# Designing a minibinder for an IPExxxVDY family protein

The target is an IPExxxVDY family protein from Crocinitomicaceae.

Target sequence: MSKQKRHVLSLETAIDFELIGICSHHSDYRLAWGINKILGLELTKSEEPFVIQSKKGSIVSQHSFHVFIDEVDHMEWYLIKNKSEGKFLIPEKNQIDYFLILRENILHELDDLLDKLRESNSVMAAYIFEATAIPSAELIIFE

Starting binder: HDFDSEETREIFDALIEIVKELLRYILEKMRQLEENNDSDDEEARRETERELQYLERVRRYLLRVLYELRRERRLLQ

In silico complex, binder last:
């Protein structure tokens, strides 16, 4: 029996991160600082870009990002710039400047996070997106 | 027979809290095992590592359930 389709089905159900879009006129450093202050995080800029690969494995785009691995609450936070050199992390949401991504989130209710984010002078707007409804989000892979 | 969206949301809220409590329990158990995993007895260390691996699989399953429950709750809005 062929098992080649098994991996495709796993990918269709593999998205396990929560996706918040942020509109901001501020630089990634200033936005990260503001988010750290209001949420009590330690987002730090990664030396390596966040890489999007096609399903064939070729590099489609590379994006600067900040990351915080919270070992107390056992979750991961990513702040990723959407646009990079004319390409988008999530092209379907090309008006969004940054994405805040939560992995393995137990503690945070997203509506409460949005309310807090909107208190920051760096955040013009914040939105919850359903990553499973966005085709390009399947290419967002975390190690 | 139709559930209104508030009644359905309340059901999801209750299920989400149950899964969060299970996750809190699992994480505390894993923390206790990791704290006590400095025995000189090699067999005791192997047993602890096997139990930690089992709890990690349960944690990942419960995290997936929590994610799906929250997604379904949001889709009701």
């Amino acid at each position: 029996m062929s098992k080649q389709k098994r991996h495709v089905l796993s990918l269709e159900t593999a998205i396990d991160f929560e996706l918040i879009g942020i509109c901001s006129h501020h630089s990634d450093y200033r936005l990260a600082w503001g988010i750290n202050k209001i949420l009590g995080l330690e987002l730090t800029k990664s030396e390596e870009p966040f890489v999007i690969q096609s399903k064939k494995g070729s590099i489609v785009s590379q994006h600067s990002f900040h990351v915080f691995i919270d070992e107390v609450d056992h979750m991961e936070w990513y702040l990723i710039k959407n646009k990079s050199e004319g390409k988008f992390l999530i092209p379907e949401k090309n008006q969004i400047d940054y994405f805040l991504i939560l992995r393995e989130n137990i503690l945070h209710e997203l509506d409460d996070l949005l309310d807090k984010l909107r208190e920051s002078n760096s955040v013009m707007a914040a939105y919850i997106f359903e990553a499973t409804a966005i085709p390009s989000a399947e290419l967002i892979i975390f190690e | 027979h139709d559930f209104d969206s508030e009644e359905t949301r309340e059901i999801f809220d209750a299920l989400i809290e149950i899964v969060k409590e299970l996750l809190r329990y699992i994480l505390e158990k894993m923390r206790q095992l990791e704290e006590n995993n400095d025995s000189d007895d090699e067999e005791a260390r192997r047993e602890t590592e096997r139990e930690l691996q089992y709890l990690e699989r349960v944690r990942r399953y419960l995290l997936r359930v929590l994610y799906e429950l929250r997604r379904e709750r949001r889709l009701l809005q």

All structures and outcomes here are computed, not measured, and may not reflect real binding.

## The helices facing the target's His74, Glu104 and Ile106

Q: Round 1 makes L27F+R59I+L63V+Q77I in the binder. Leu27 rests on the target's His74, Arg59 pairs with its Glu104, Leu63 covers its Glu104 and Ile106, and Gln77 is free. Is this bad news for binding?

A: Yes, very bad, by prediction. The binder cannot be placed reliably. Isoleucine cannot form Arg59's salt bridge, which may contribute.

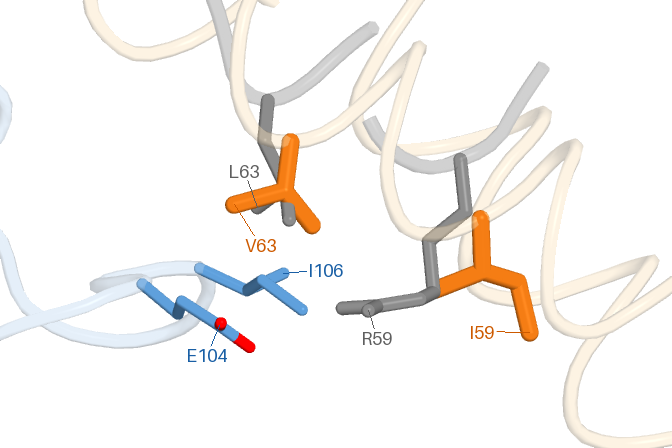
L63V and R59I beside the target's Glu104 and Ile106, with old side chains gray, new ones orange and target residues blue. These views use one predicted model apiece and draw its polar contacts as dashes; the text counts only contacts that most of the models share.

Q: Round 2 tries L15Q+L27V+R31D+R64K. Leu27 meets the target's His74, Arg64 grazes its Ala14, and the others make no steady contact. How does binding compare with the starting design?

A: It is predicted to be far worse. Val27 still reaches His74 and Lys64 skims target residues 11–13, but the binder's Leu66, Tyr67 and Arg73 each lose an interaction. No single culprit is evident.

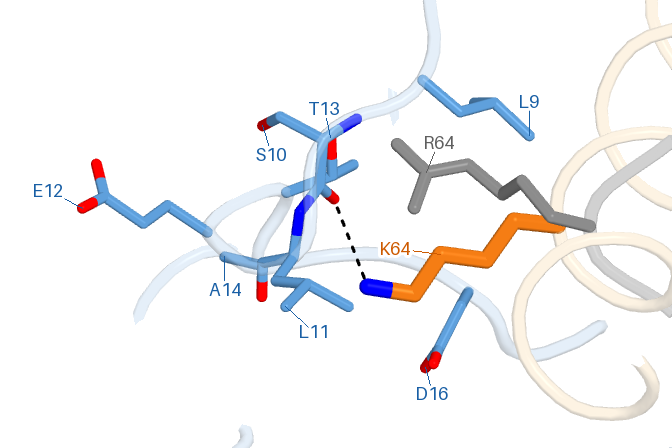
R64K beside target residues Leu11, Glu12, Thr13 and Ala14.

Q: Round 3 makes R31D+R60Q, replacing two arginines without steady target contacts. Which way does affinity move?

A: Upward, in the prediction, and both substitutions carry forward. Gln60 hydrogen-bonds to the target's Glu104, while Asp31 stays free and the binder's Tyr67 leaves target Ile15. Glutamine's amide suits a carboxylate partner, so the new bond plausibly helps, though it is never tested alone.

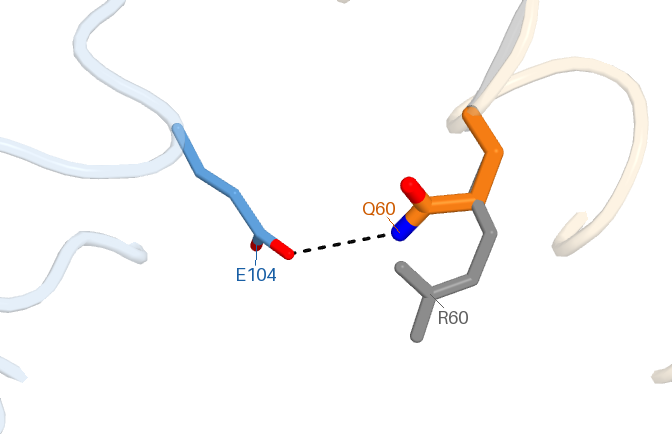
R60Q near the target's Glu104, with the old binder overlaid on the new pose.

## Around the target's Ile15–Glu18 stretch and Ile106 loop

Q: Round 4 tries L27V+Y67K. Leu27 touches the target's His74, while Tyr67 lies across its Asp16, Phe17 and Glu18 and bonds to Phe17's backbone. Is this bad news?

A: Yes, predicted binding falls sharply. Val27 keeps its contact, and Lys67 keeps the backbone bond but packs only against Glu18. The binder shifts, bringing its Glu56 near the target's Glu104. Reduced packing and repulsion between these acids may both cost something.

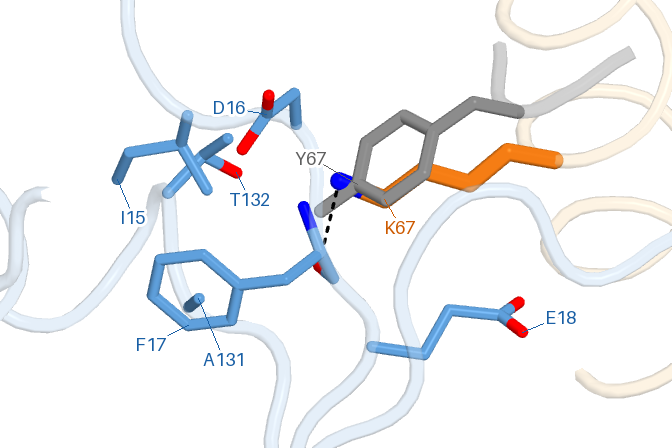
Y67K against the target's Asp16, Phe17 and Glu18.

Q: Round 5 makes D2E+R64K+L66G+E72P. Arg64 now lies on the target's Leu11 and Asp16 and bonds to its Thr13 and Ile15 backbone. Leu66 touches target Ile106, and the others are free. How does this compare with the best design so far?

A: Modelled binding is much weaker, with no dependable pose. Glycine and proline both tend to destabilize helices, and here they enter the one carrying most of the interface.

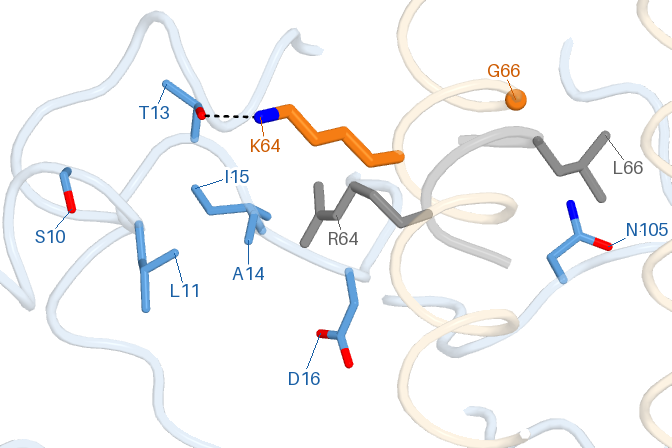
R64K and L66G near the target's Thr13, Ile15, Asp16 and Asn105.

Q: Round 6 tries L27A+E68S+R74T+L76M. Leu27 meets the target's His74, Glu68 brushes its Thr13, Arg74 pairs with its Glu18 and Glu130, and Leu76 is free. Where does affinity go?

A: Steeply down, by prediction, and the placement becomes uncertain. Threonine has neither the length nor the charge to span two glutamates, which is one possible cause.

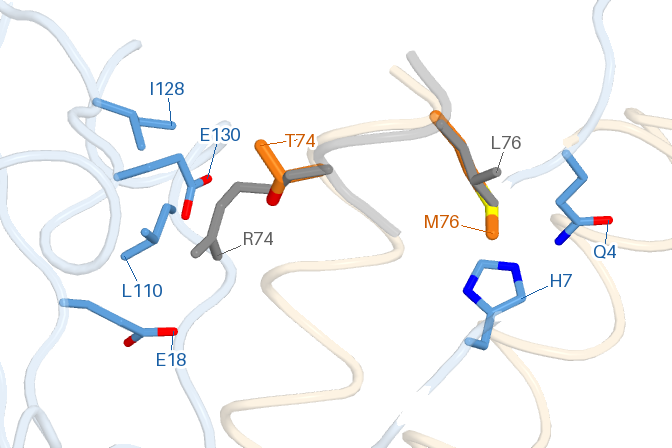
R74T and L76M overlaid on the earlier pose, near the target's Glu18 and Glu130.

Q: Round 7 makes Y67W+R70S. Tyr67 covers target residues 16–18, while Arg70 bonds to the target's Asn105 and Ile106 backbone and pairs with its Glu109. Is this bad news?

A: Yes, a large loss is expected. Trp67 touches more of the target, adding Thr13, Ile15 and Thr132, but Ser70 only grazes Glu18, and the binder's Leu23 and Leu63 leave Ile106. Losing arginine's hold on that loop probably outweighs the extra packing.

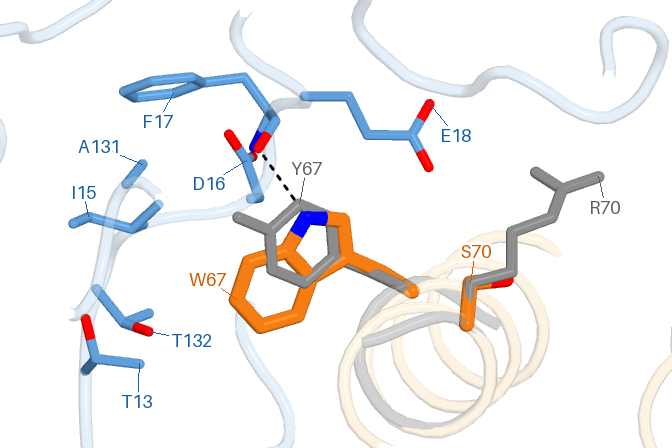
Y67W and R70S beside the target's Ile15 to Glu18 and Thr132.

Q: Round 8 tries L63E+L66E. Both leucines touch the target's Ile106, and Leu63 also meets its Glu104. How does binding compare?

A: It is predicted to be far worse, with no trustworthy arrangement. Two negative charges probably sit badly against a nonpolar isoleucine with an acidic neighbour.

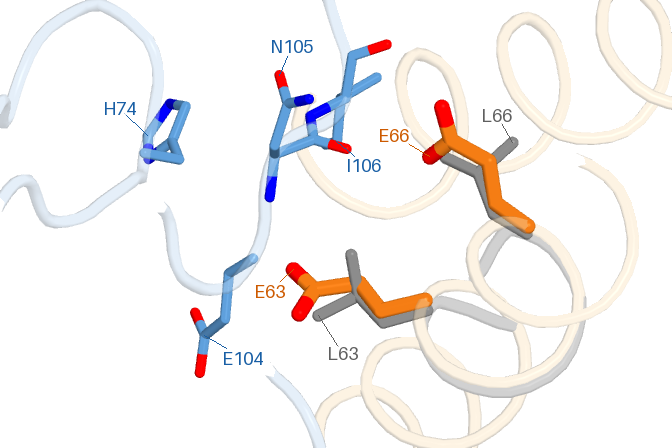
L63E and L66E overlaid on the earlier pose, by the target's Glu104 and Ile106.

Q: Round 9 makes L23V+R71L. Leu23 rests on the target's Ile106, and Arg71 lies against its Thr132 and hydrogen-bonds to it. Which way does affinity move?

A: Far downward, in the model. Val23 still touches Ile106, and Leu71 meets the target's Glu130 but cannot bond to it through its side chain. The binder's Leu66 also leaves Ile106 and Tyr67 loses its backbone bond, suggesting a looser fit overall.

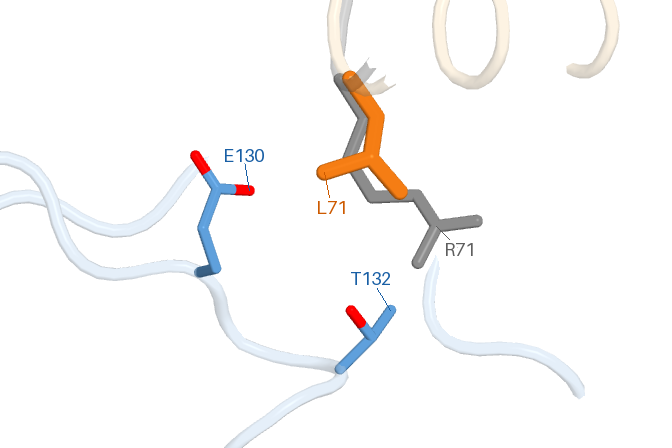
R71L beside the target's Glu130 and Thr132.

Q: Round 10 tries F12S+R64P+R70N+R73K. Phe12 is free, Arg64 holds the target's Thr13 and Ile15 backbone, Arg70 holds its Ile106 loop, and Arg70 and Arg73 share its Glu109. Is this bad news?

A: Yes, the predicted damage is severe, and no clear pose emerges. Proline may distort the second helix, while asparagine lacks Arg70's reach and charge.

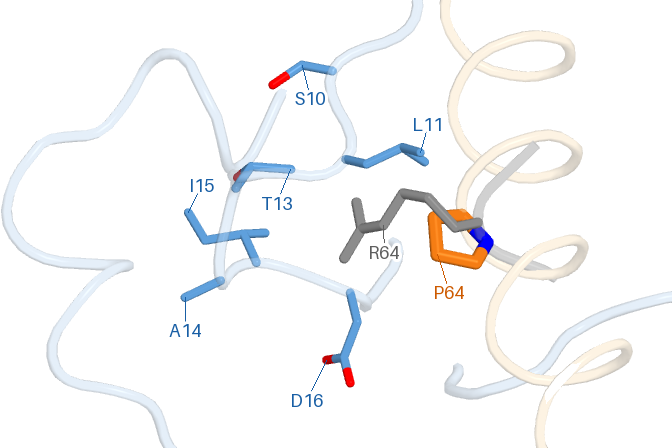
R64P overlaid on the earlier pose, beside the target's Thr13, Ile15 and Asp16.

Q: Round 11 makes K20E+R64A+R71K+R74Y. In order, the old residues touch the target's Ile106, its Leu11–Asp16 segment, its Thr132, and its Glu18 and Glu130. How does binding compare?

A: Computed binding is much poorer, and the binder's position is unresolved. Removing three positive charges and adding a negative one likely suits this acidic surface badly.

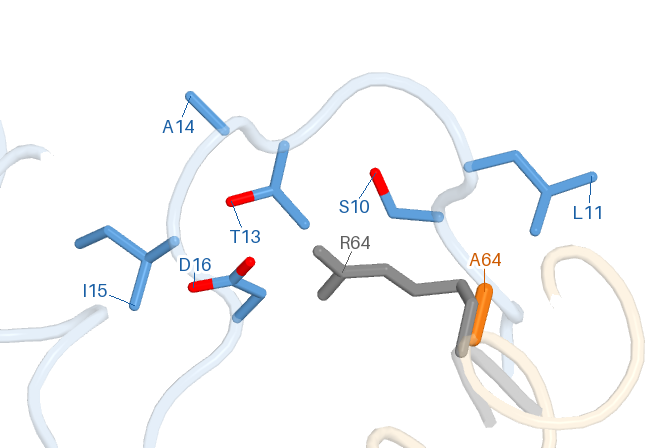
R64A overlaid on the earlier pose, near the target's Leu11, Thr13, Ile15 and Asp16.

Q: Round 12 tries F12Q+Y67N+L69M+E72N. Only Tyr67 has steady contacts, across target residues 16–18. Where does affinity go?

A: A steep drop is predicted. Asn67 merely brushes the target's Asp16, Glu18 and Asn105, so it seems too short to cover this patch. The binder also shifts, putting its Glu17 near the target's like-charged Glu109.

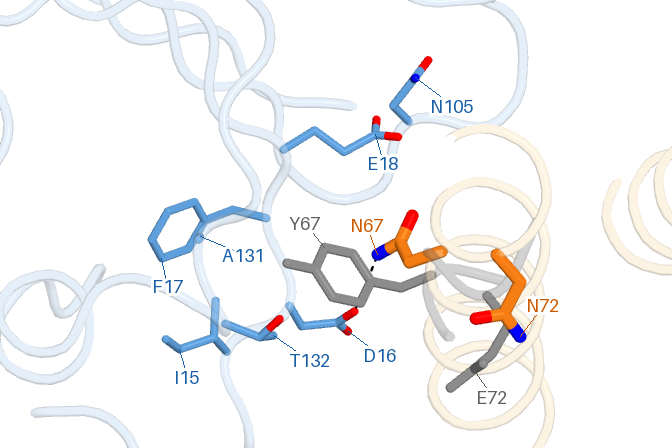
Y67N and E72N near the target's Asp16, Glu18 and Asn105.

Q: Round 13 makes R24L+N36Q+Y67R+R71S. Arg24 and Asn36 are free, Tyr67 covers target residues 16–18, and Arg71 bonds to the target's Thr132. Is this bad news?

A: No, predicted binding improves, and all four substitutions carry forward. Arg67 covers the same three residues and bonds to the target's Ile15 backbone. Ser71 bonds to target Glu130, and Leu24 grazes target Ile106 and Leu107. As the binder shifts, its Arg74 gains the target's Ile128, while Leu63 leaves Ile106 and Arg64 disengages.

Arginine's flat, positive tip may suit this acidic stretch while preserving packing that lysine and asparagine lose. Still, no substitution can take sole credit.

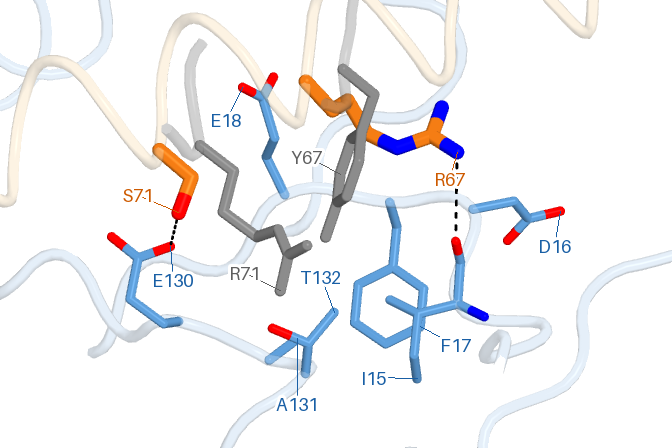
Y67R and R71S beside the target's Ile15 to Glu18 and Glu130.

## From the target's His74 to its Glu109 and Glu130

Q: Round 14 tries I16M+L24V+L63Y+R73Y. Ile16 is free, Leu24 skims the target's Ile106 and Leu107, Leu63 rests on its Glu104, and Arg73 pairs with its Glu109. How does this compare with the best design so far?

A: It is expected to bind far worse, and no reliable complex is found. Tyr63 may crowd the loop, and Tyr73 cannot supply a salt bridge.

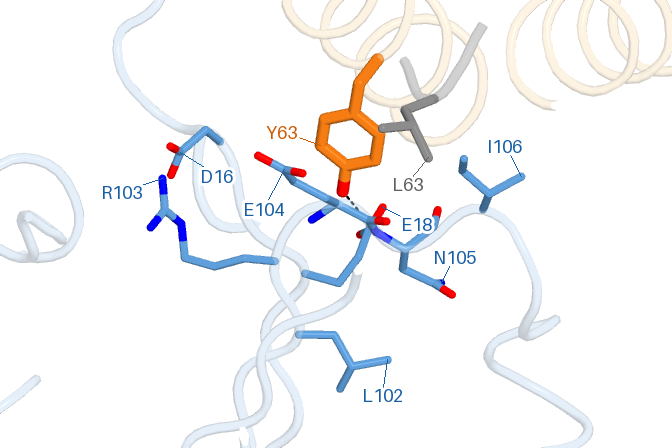
L63Y beside the target's Glu104, Asn105 and Ile106.

Q: Round 15 makes I16Y+L24Q+L63Q+R74M. Ile16 is free, the leucines border the target's Glu104–Leu107 loop, and Arg74 touches its Ile128 and pairs with its Glu130. Which way does affinity move?

A: Sharply downward, by prediction, with the pose in doubt. Both leucines turn polar and methionine offers Glu130 no charge, so either change could matter.

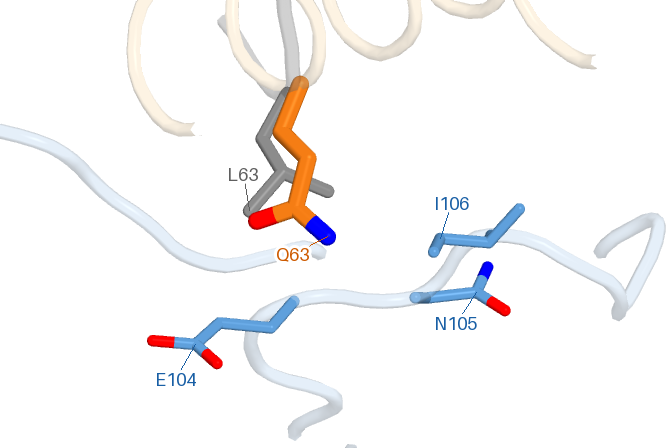
L63Q overlaid on the earlier pose, by the target's Glu104, Asn105 and Ile106.

Q: Round 16 tries L27V+R57I. Leu27 meets the target's His74, and Arg57 is free. Is this bad news?

A: Neither good nor bad: predicted binding is about the same, and the pair is not kept. Val27 still touches His74, Ile57 stays free, and the binder's Leu24 settles onto target Leu107. Valine seems tolerable here, hinting that its companion substitutions drive the losses in rounds 2 and 4.

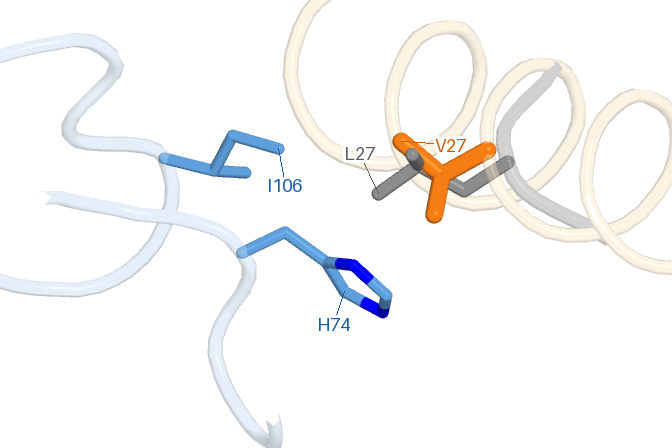
L27V near the target's His74 and Ile106.

Q: Round 17 makes R59K+Q60K+L63K+R74Y. The first three residues all contact the target's Glu104, and Arg74 meets its Ile128 and Glu130. How does binding compare?

A: It is modelled as much worse, without a credible placement. Three neighbouring lysines may repel each other and miss the original geometry, while Tyr74 gives up a charge pair.

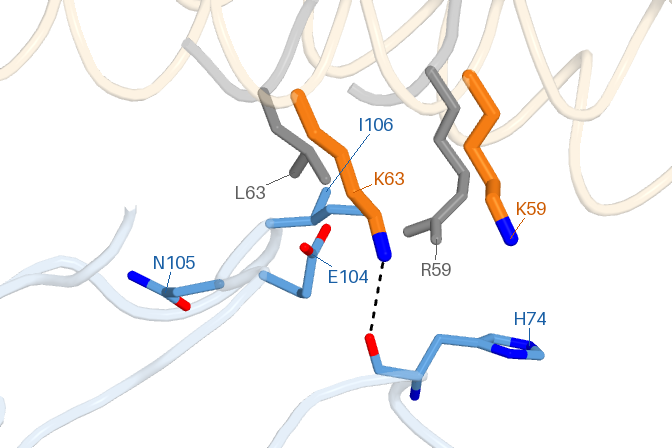
L63K and R59K near the target's Glu104 and Ile106.

Q: Round 18 tries L27Q+R64Q+R70F+R74M. Leu27 touches the target's His74, Arg64 is free, Arg70 holds its Asn105, Ile106 and Glu109, and Arg74 meets its Ile128 and Glu130. Where does affinity go?

A: Far down, in the prediction, and the docking is uncertain. Nonpolar side chains at 70 and 74 cannot reproduce the arginines' hydrogen bonds and salt bridges, a likely contributor.

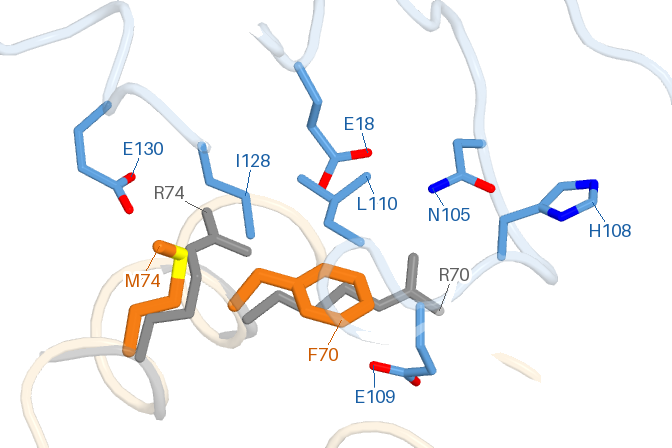
R70F and R74M overlaid on the earlier pose, near the target's Asn105, Glu109, Ile128 and Glu130.

Q: Round 19 makes I16E+K20G+L63A+R67I. Ile16 is free, Lys20 rests on the target's Ile106, Leu63 on its Glu104, and Arg67 spans its Ile15 to Glu18. Is this bad news?

A: Yes, expected binding drops greatly, and the model cannot settle on a pose. Three contacting side chains get shorter, and glycine may also weaken the first helix.

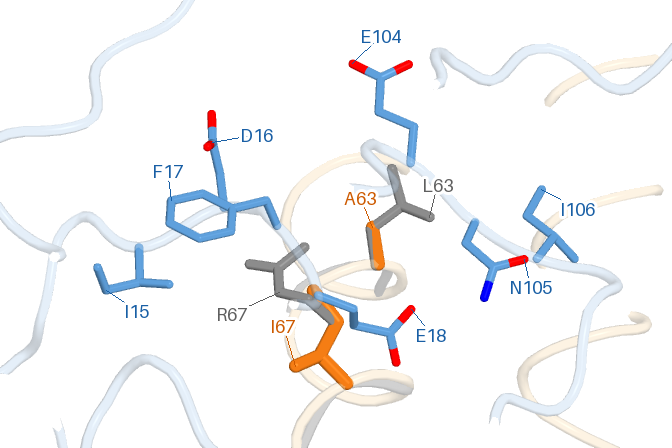
R67I and L63A overlaid on the earlier pose, by the target's Ile15 to Glu18 and Glu104.

## The whole interface

The best design overall comes from round 13 and carries R24L+R31D+N36Q+R60Q+Y67R+R71S. It is predicted to bind far better than the start, with a confidently modelled interface.

Final binder: HDFDSEETREIFDALIEIVKELLLYILEKMDQLEEQNDSDDEEARRETERELQYLERVRQYLLRVLRELRSERRLLQ

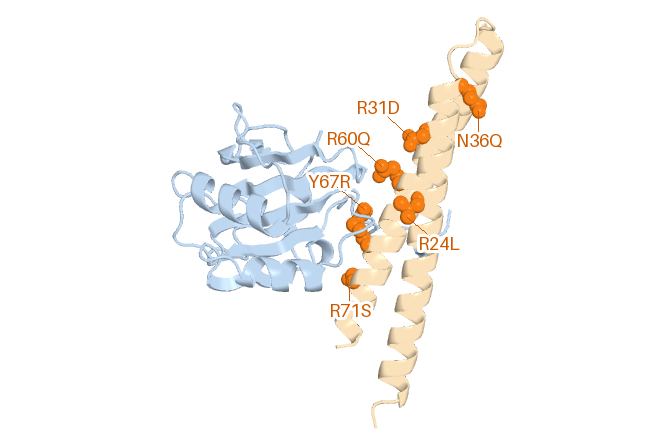
The final complex, with the target pale blue, the binder pale orange and side chains that differ from the start as orange spheres.

The predictions favor a second helix that offers positive charges and hydrogen-bond donors to an acidic surface. The binder's Arg59 and Gln60 meet the target's Glu104, Arg70 and Arg73 meet its Glu109, and Ser71 and Arg74 meet its Glu130. Position 67 appears to need a long, broad side chain, such as arginine, to cover target residues 16–18. Arg67 and Arg70 also bond to the target's backbone.

Packing completes the fit: the binder's Lys20, Leu23 and Leu66 gather on the target's Ile106, Leu63 rests on its Glu104, and leucine or valine at 27 meets its His74.

Although most substitutions are tested only in groups, the predictions argue against acids at 63 and 66, short side chains at 67, losing the arginines at 70 and 74, and glycine or proline within the helices.